User: What surface does this minibinder cover on its target, the ribosomal processing cysteine protease Prp from unclassified Bacillota?

Target: MTTVTVWRWGGHMVRFTVRGHSGWAEYGQDIVCSALSALTTAGANGLAQQAGVSRAVRQRYGELDCMILGSPSDSEWDRADAILETMLAGIRSIEREYPGTILVIEKNRPERGRDLQAGRCSG

Starting binder: NSLKKMKFKEAKKLVKELAKTSKPKNIIPDFAAAIDLYIKSRGGKVSVDDLLELHDIYFDNLQ

Co-folded model of the target and the binder:
């Protein structure tokens, strides 16, 4: 099982990680790991190349960790959000197609202690 | 030249204390400023592992 963790603040994804077996494809995980690697590498590269957003990236075999550096402008955030949410949508599509192969953990920190119990309910 | 070289231990303390006082609207820019200070204090010679750990510390200690 591969774990994808995303950190959010104020509706923006500020970091994401991919962690699984140390690049071992034992038990038929090759296609899922390859798809995740392609999506998350594209997300990390897209931040720099398409959004103009600086990031710190550590990539090891079977692991990727990417955090946004600096404080992007509104237009940079617009582009970064589109890139990263498209990446996450792709990851969730794989999760649905291959149940039990991906765990997505969201660390949403919108504003601790203010809106959590009230919830900005979409209802 | 005017910046003291910040040790990683000091950077950890800085972001941990900053997390306790950062207002919600300033979470991203406050962290960005702390990271910039750390990087500049070391002449740009910082490991990505250190930056990722500082991120963990900051966001895990937000009030």
């Amino acid at each position: 099982m591969t774990t994808v963790t995303v950190w959010r603040w104020g509706g923006h994804m500020v970091r994401f990680t991919v962690r699984g077996h140390s690049g071992w494809a034992e038990y038929g995980q090759d296609i899922v790991c390859s798809a995740l690697s392609a999506l998350t590498t594209a997300g990390a590269n897209g931040l720099a190349q398409q959004a103009g957003v600086s990031r710190a990236v550590r990539q090891r075999y079977g692991e990727l960790d990417c955090m946004i550096l600096g404080s992007p402008s509104d237009s940079e955030w617009d582009r970064a959000d589109a890139i990263l949410e498209t990446m996450l949508a792709g990851i969730r599509s794989i999760e649905r197609e291959y149940p039990g192969t991906i765990l997505v953990i969201e660390k949403n920190r919108p504003e601790r202690g203010r809106d959590l119990q009230a919830g900005r309910c979409s209802g | 030249n005017s910046l003291k070289k910040m040790k990683f231990k000091e950077a950890k303390k800085l972001v941990k204390e900053l997390a306790k006082t950062s207002k919600p609207k300033n979470i991203i820019p406050d962290f960005a400023a702390a990271i910039d200070l750390y990087i500049k204090s070391r002449g740009g010679k910082v490991s990505v592992d250190d930056l990722l750990e500082l991120h963990d510390i900051y966001f895990d200690n937000l009030q």

Advisor: It covers a set of strands and their adjoining loops. The binder's second and third helices lie across the target's hydrophobic W7, W9, V14 and M67, while binder aspartates form salt bridges with target R15, R58, R60 and R109. Every structure and outcome here is computed, and none is a measurement of binding.

User: What happens with A32K, L52I and H55M?

Advisor: Binder A32 rests on target G70, L52 lies among target R15, R58, D65 and M67, and H55 meets target W7, R15 and M67. The variant is a much poorer predicted binder. It has no reliable placement, so the contacts cannot single out a cause.

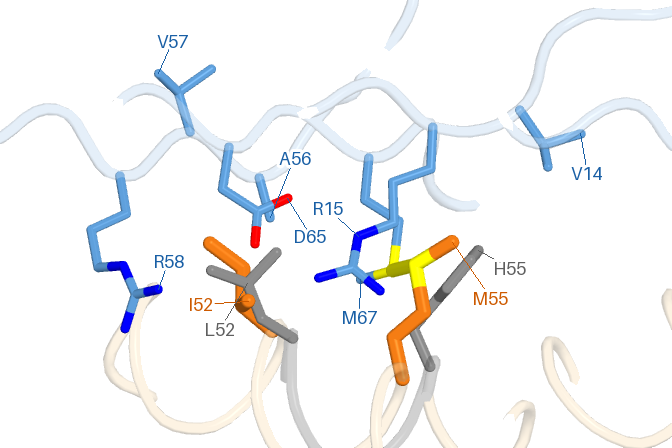
L52I and H55M, with old side chains gray and new ones orange, beside target R15, R58 and M67 in blue. Only one of the repeated predictions is pictured each time, with dashes for its possible hydrogen bonds; the text counts only contacts that most of the models share.

User: And P29T with I35V?

Advisor: In the second helix, P29 grazes target S71 and I35 grazes target L69. This is a better predicted binder and becomes the working design. The new residues stay just as marginal, and binder D49 loses its salt bridge to target R60, so the contacts leave the gain unexplained.

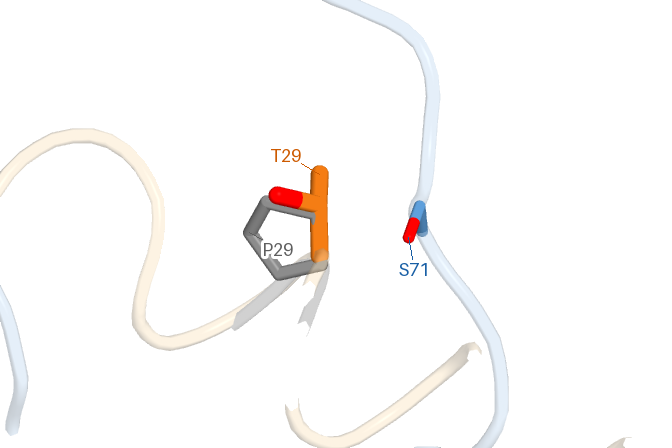
P29T beside target S71.

User: What about A32H and Q63R?

Advisor: A32 sits against target G70, and terminal Q63 brushes target R112. The result is a far poorer predicted binder. H32 hydrogen-bonds to the target backbone at I68 and G70, while R63 finds no lasting partner. Fitting a ring against that loop may cost more than the bonds return.

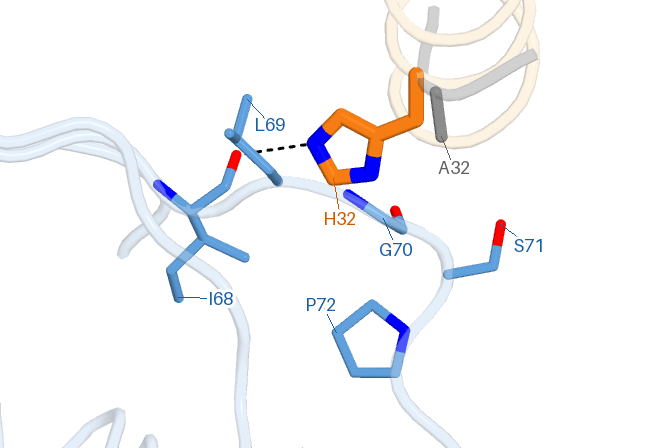
A32H beside target I68, L69 and G70.

User: How do T29L, F31Q and Q63H fare?

Advisor: F31 leans on target M67, while T29 and Q63 skim target S71 and R112. They give a much poorer predicted binder with no dependable pose. Polar glutamine may serve badly where phenylalanine met methionine, though that change is not isolated.

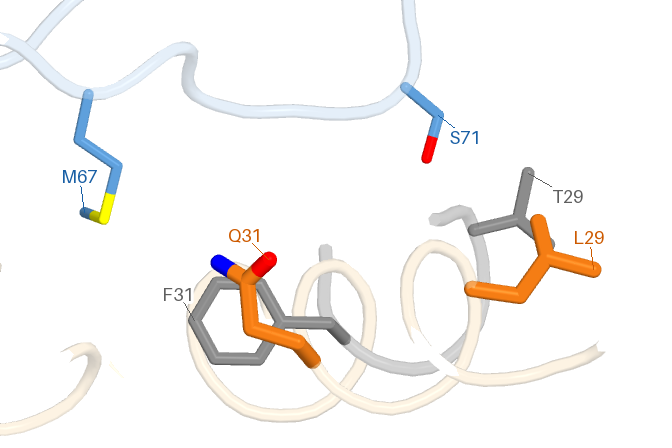
F31Q and T29L with target M67 and S71.

User: What of A32I, H55V and F59L?

Advisor: A32 touches target G70, H55 hydrogen-bonds to target R15, and F59 covers target W9 and V14. This variant is a far poorer predicted binder, and its position on the target is uncertain. Losing two rings from the third helix, or crowding position 32, could be responsible.

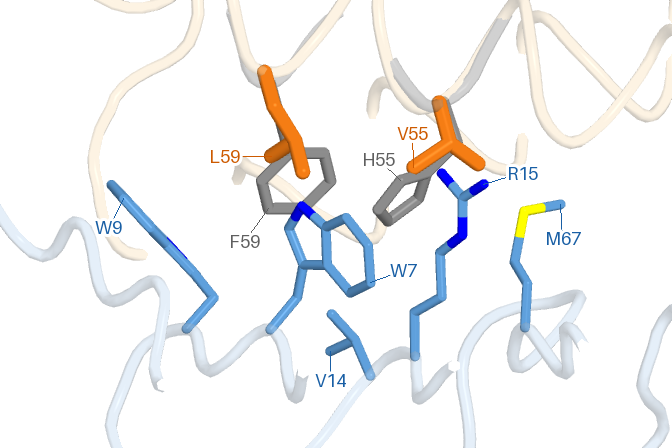
H55V and F59L, overlaid on the earlier design's pose, with target W7, W9, V14 and R15.

User: What do T29P, L52F and H55F do?

Advisor: T29 grazes target S71, while L52 and H55 both touch target M67 and hydrogen-bond with target R15. The changes yield a better predicted binder, and all three are carried forward. The restored proline remains peripheral. Both hydrogen bonds go, but F52 additionally reaches target A56 and C66, and F55 reaches target W9 and V14. Broader hydrophobic coverage plausibly helps.

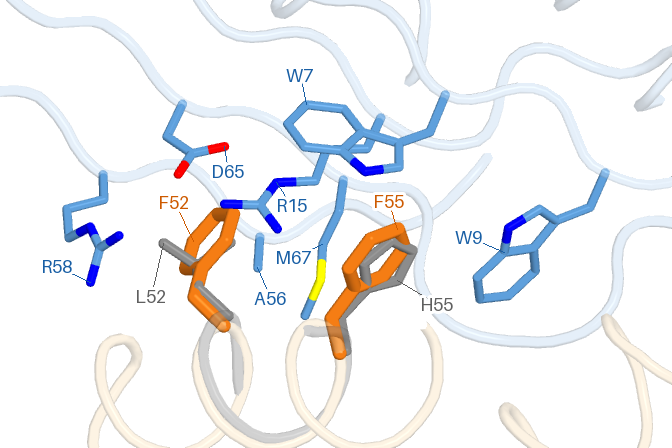
L52F and H55F among target W7, W9, R15, A56 and M67.

User: And L51E, F55Y and D56N?

Advisor: Along the third helix, L51 touches target L69, F55 covers the hydrophobic patch, and D56 pairs with target R15. The variant is a much poorer predicted binder, without a trustworthy pose. A charge beside leucine or a buried hydroxyl could each be costly.

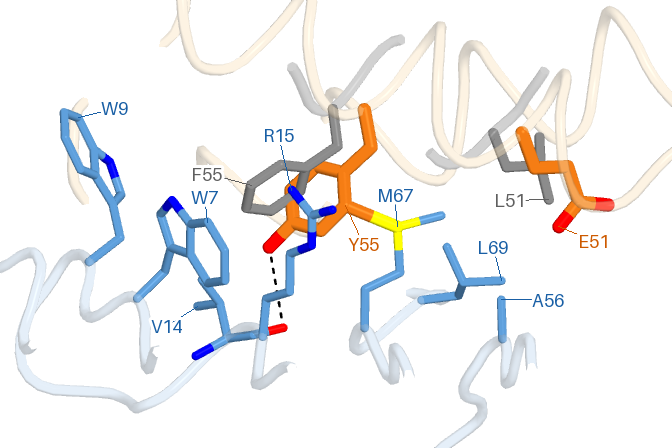
F55Y and L51E with target W7, W9, M67 and L69.

User: What does V35W do alone?

Advisor: V35 only just reaches target L69. Tryptophan makes a far poorer predicted binder. It holds no steady target contact, and binder I28 and F31 both lose target W9, suggesting that its bulk disturbs how the second helix sits.

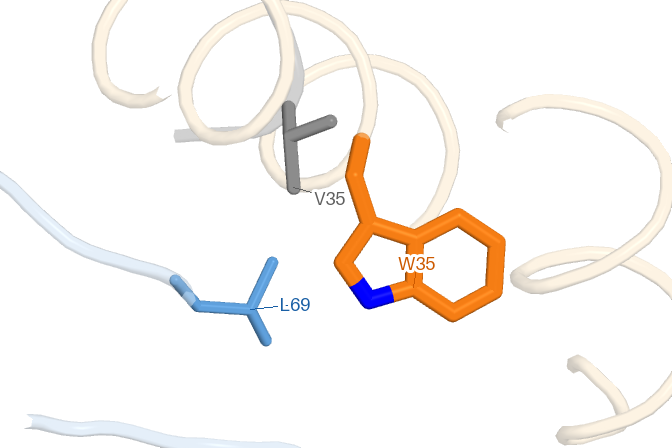
V35W near target L69.

User: How about P24Y with Y58V?

Advisor: Binder P24 rests on target E111, and binder Y58 on target W9. Together these make a much poorer predicted binder. Y24 finds no stable partner, although V58 still touches W9. Losing proline's rigidity or tyrosine's broad face may matter.

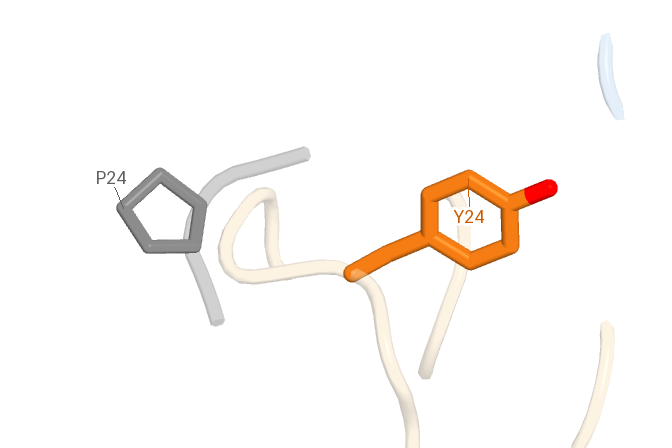
P24Y, with the old binder overlaid on the new pose.

User: What follows from I28F and F31P?

Advisor: I28 nestles among target W9, H12, V14 and W77, and F31 now touches target W9. A far poorer predicted binder results. The pose shifts, F28 trades target H12 and W77 for M67, and P31 loses steady contact. Proline lacks a backbone hydrogen-bond donor and probably distorts the helix.

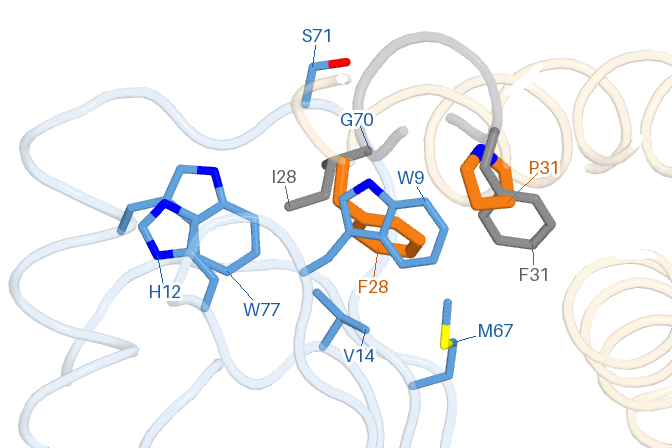
I28F and F31P with target W9, H12, V14, M67 and W77.

User: And F52Y by itself?

Advisor: F52 fills a site lined by target R15, A56, R58, D65, C66 and M67. The added hydroxyl makes a much poorer predicted binder. Y52 hydrogen-bonds to the target backbone at A56 and D65 but loses C66. Those bonds may not repay stripping water from the hydroxyl and making room for it.

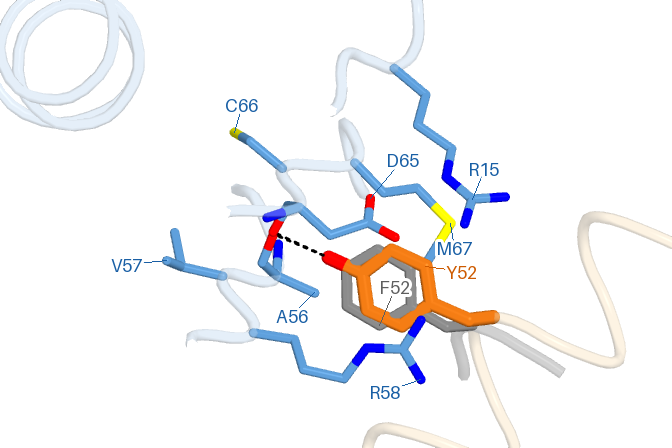
F52Y among target A56, D65 and C66.

User: What about F31S and Y58D?

Advisor: Both original rings lie against target W9. This is a far poorer predicted binder, with no reliable placement. Small polar side chains probably cannot replace the hydrophobic cover around that tryptophan.

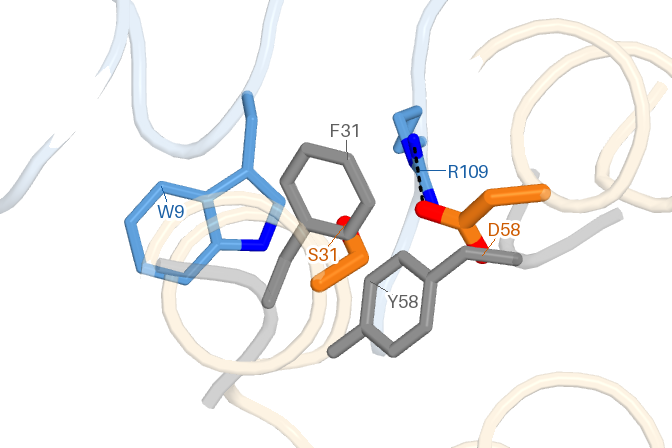
Y58D and F31S with target W9 and R109.

User: How does Q63K fare?

Advisor: Q63 skims target R109, G113 and R114. The variant is about as good a predicted binder, and the working design stays. K63 gains a backbone hydrogen bond with target R109. Tolerance of a positive charge here hints that A32H, more than Q63R, caused their joint loss.

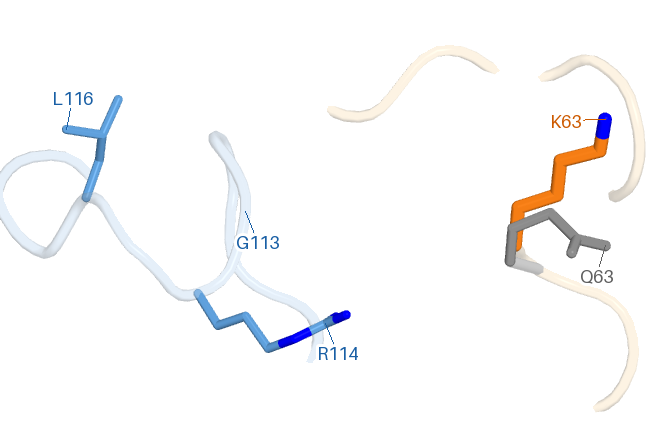
Q63K near target G113, R114 and L116.

User: What happens with F59H?

Advisor: Late in the third helix, F59 contacts target W7, W9, K107 and R109. Histidine gives a better predicted binder and joins the working design. It keeps those neighbours, adding a hydrogen bond to W9 and a backbone one with R109. A flat ring with polar atoms seems to suit this border between aromatic and charged residues.

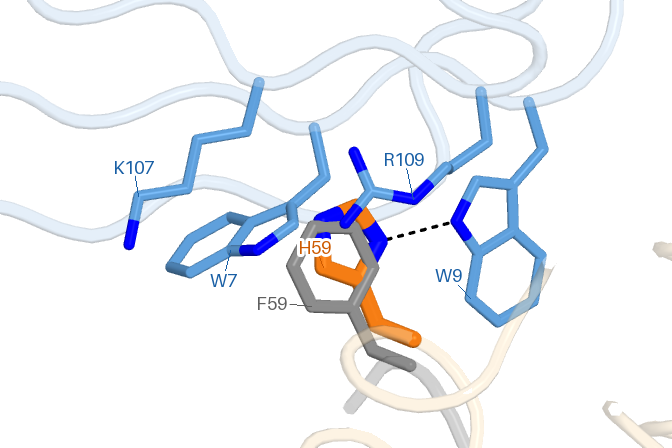
F59H among target W7, W9, K107 and R109.

User: And F52M, Y58N and L62I?

Advisor: F52 occupies the site beside target R58, binder Y58 touches target W9, and L62 spans target W9 and R109. The combination is a much poorer predicted binder. M52 loses target R58, and both N58 and I62 leave W9, though N58 hydrogen-bonds to target R109. Uncovering the tryptophan is one plausible cause.

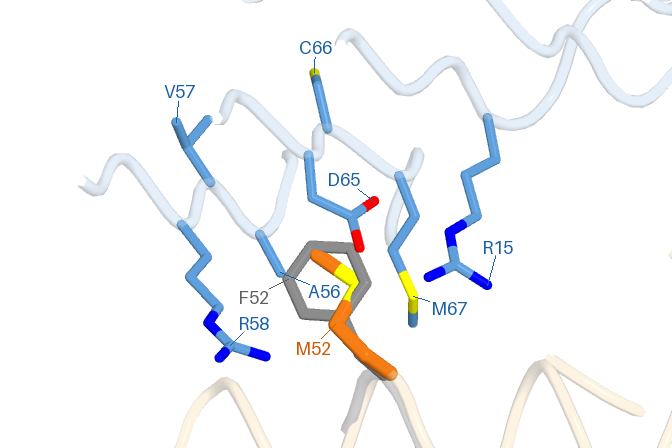
F52M among target R15, R58 and M67.

User: What do D56L and L62Y do?

Advisor: Binder D56 forms a salt bridge with target R15, and L62, in the tail, meets target W9 and R109. This is a comparable predicted binder and is not adopted. L56 merely brushes target W7 and R15, and Y62 keeps only R109. The salt bridge looks dispensable, unless the changes offset each other.

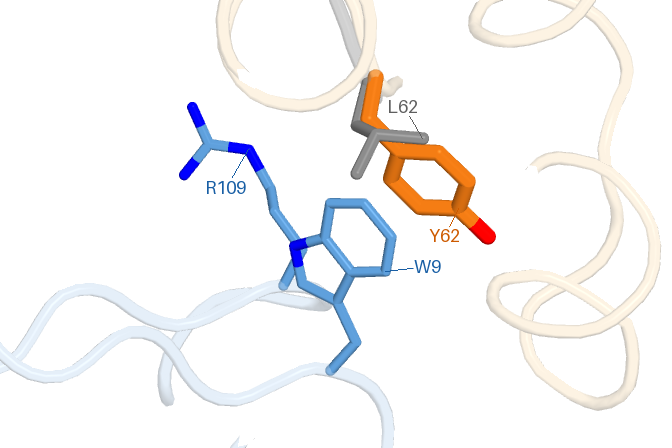
L62Y beside target W9 and R109.

User: How about A32R with V48A?

Advisor: A32 lies against target G70 and S71, and V48 against target R58. They produce a poorer predicted binder. R32 keeps only G70, and A48 hardly reaches R58. Added bulk at the loop or thinner packing at position 48 could explain it.

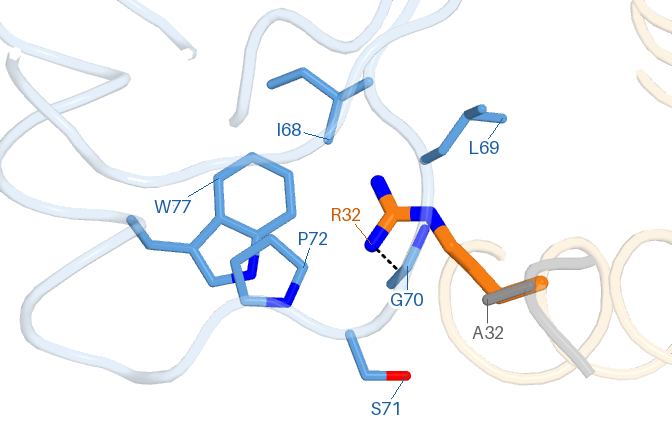
A32R beside target G70, S71 and W77.

User: What of I27S, V35I and L62M?

Advisor: I27 and L62 each touch target W9 and R109, while V35 grazes target L69. As a predicted binder the variant is about level, so the working design stands. S27 retains just a glancing contact with W9, I35 stays marginal, and M62 keeps both partners. These positions appear to allow some latitude.

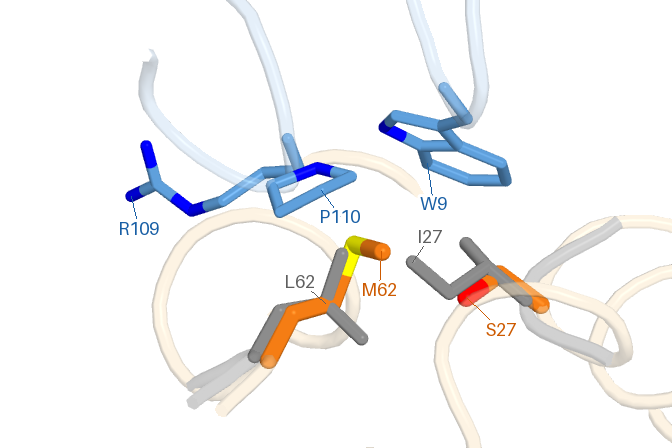
L62M and I27S with target W9, R109 and P110.

User: And F52L?

Advisor: F52 contacts target R15, A56, R58, D65, C66 and M67. Restoring leucine gives a similar predicted binder, and phenylalanine is kept. L52 loses target A56 and C66, but binder V48 picks up A56. Leucine apparently suffices, hinting that L52F was not the main source of the earlier gain, although neither H55F nor T29P is isolated.

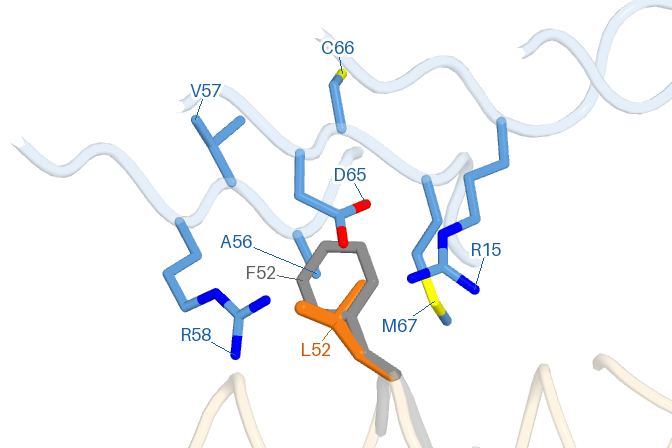
F52L among target R15, A56, C66 and M67.

User: Which design is best overall?

Advisor: The working design carrying I35V, L52F, H55F and F59H is a far better predicted binder than the start, and its interface is modelled with confidence.

Final binder: NSLKKMKFKEAKKLVKELAKTSKPKNIIPDFAAAVDLYIKSRGGKVSVDDLFELFDIYHDNLQ

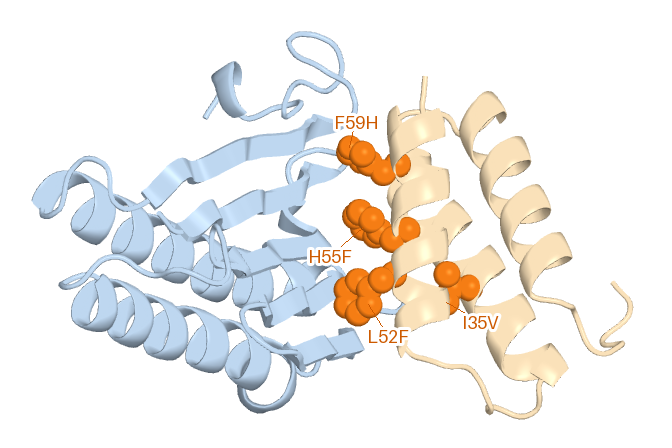
The final complex, with the target pale blue, the binder pale orange and side chains that differ from the start as orange spheres.

User: What does this target want from a binder?

Advisor: The predictions favor hydrophobic cover over target W7, W9, V14 and M67. Binder I28, F31, F55 and Y58 supply it, though their individual shares are unresolved. Single changes give clearer guidance: binder position 52 takes phenylalanine or leucine, and position 59 prefers histidine, a ring that can also hydrogen-bond. The favored design keeps a small alanine at 32, valine at 35 and 48, and D49 paired with target R58. Binder positions 27, 56, 62 and 63 look more forgiving.

The predictions disfavor tyrosine at 52 and tryptophan at 35. On the evidence of combined changes, they also disfavor larger residues at 32, proline at 31, and small or polar replacements for the rings at 31 and 58. Extra hydrogen bonds appear worthwhile only when the surrounding packing is preserved.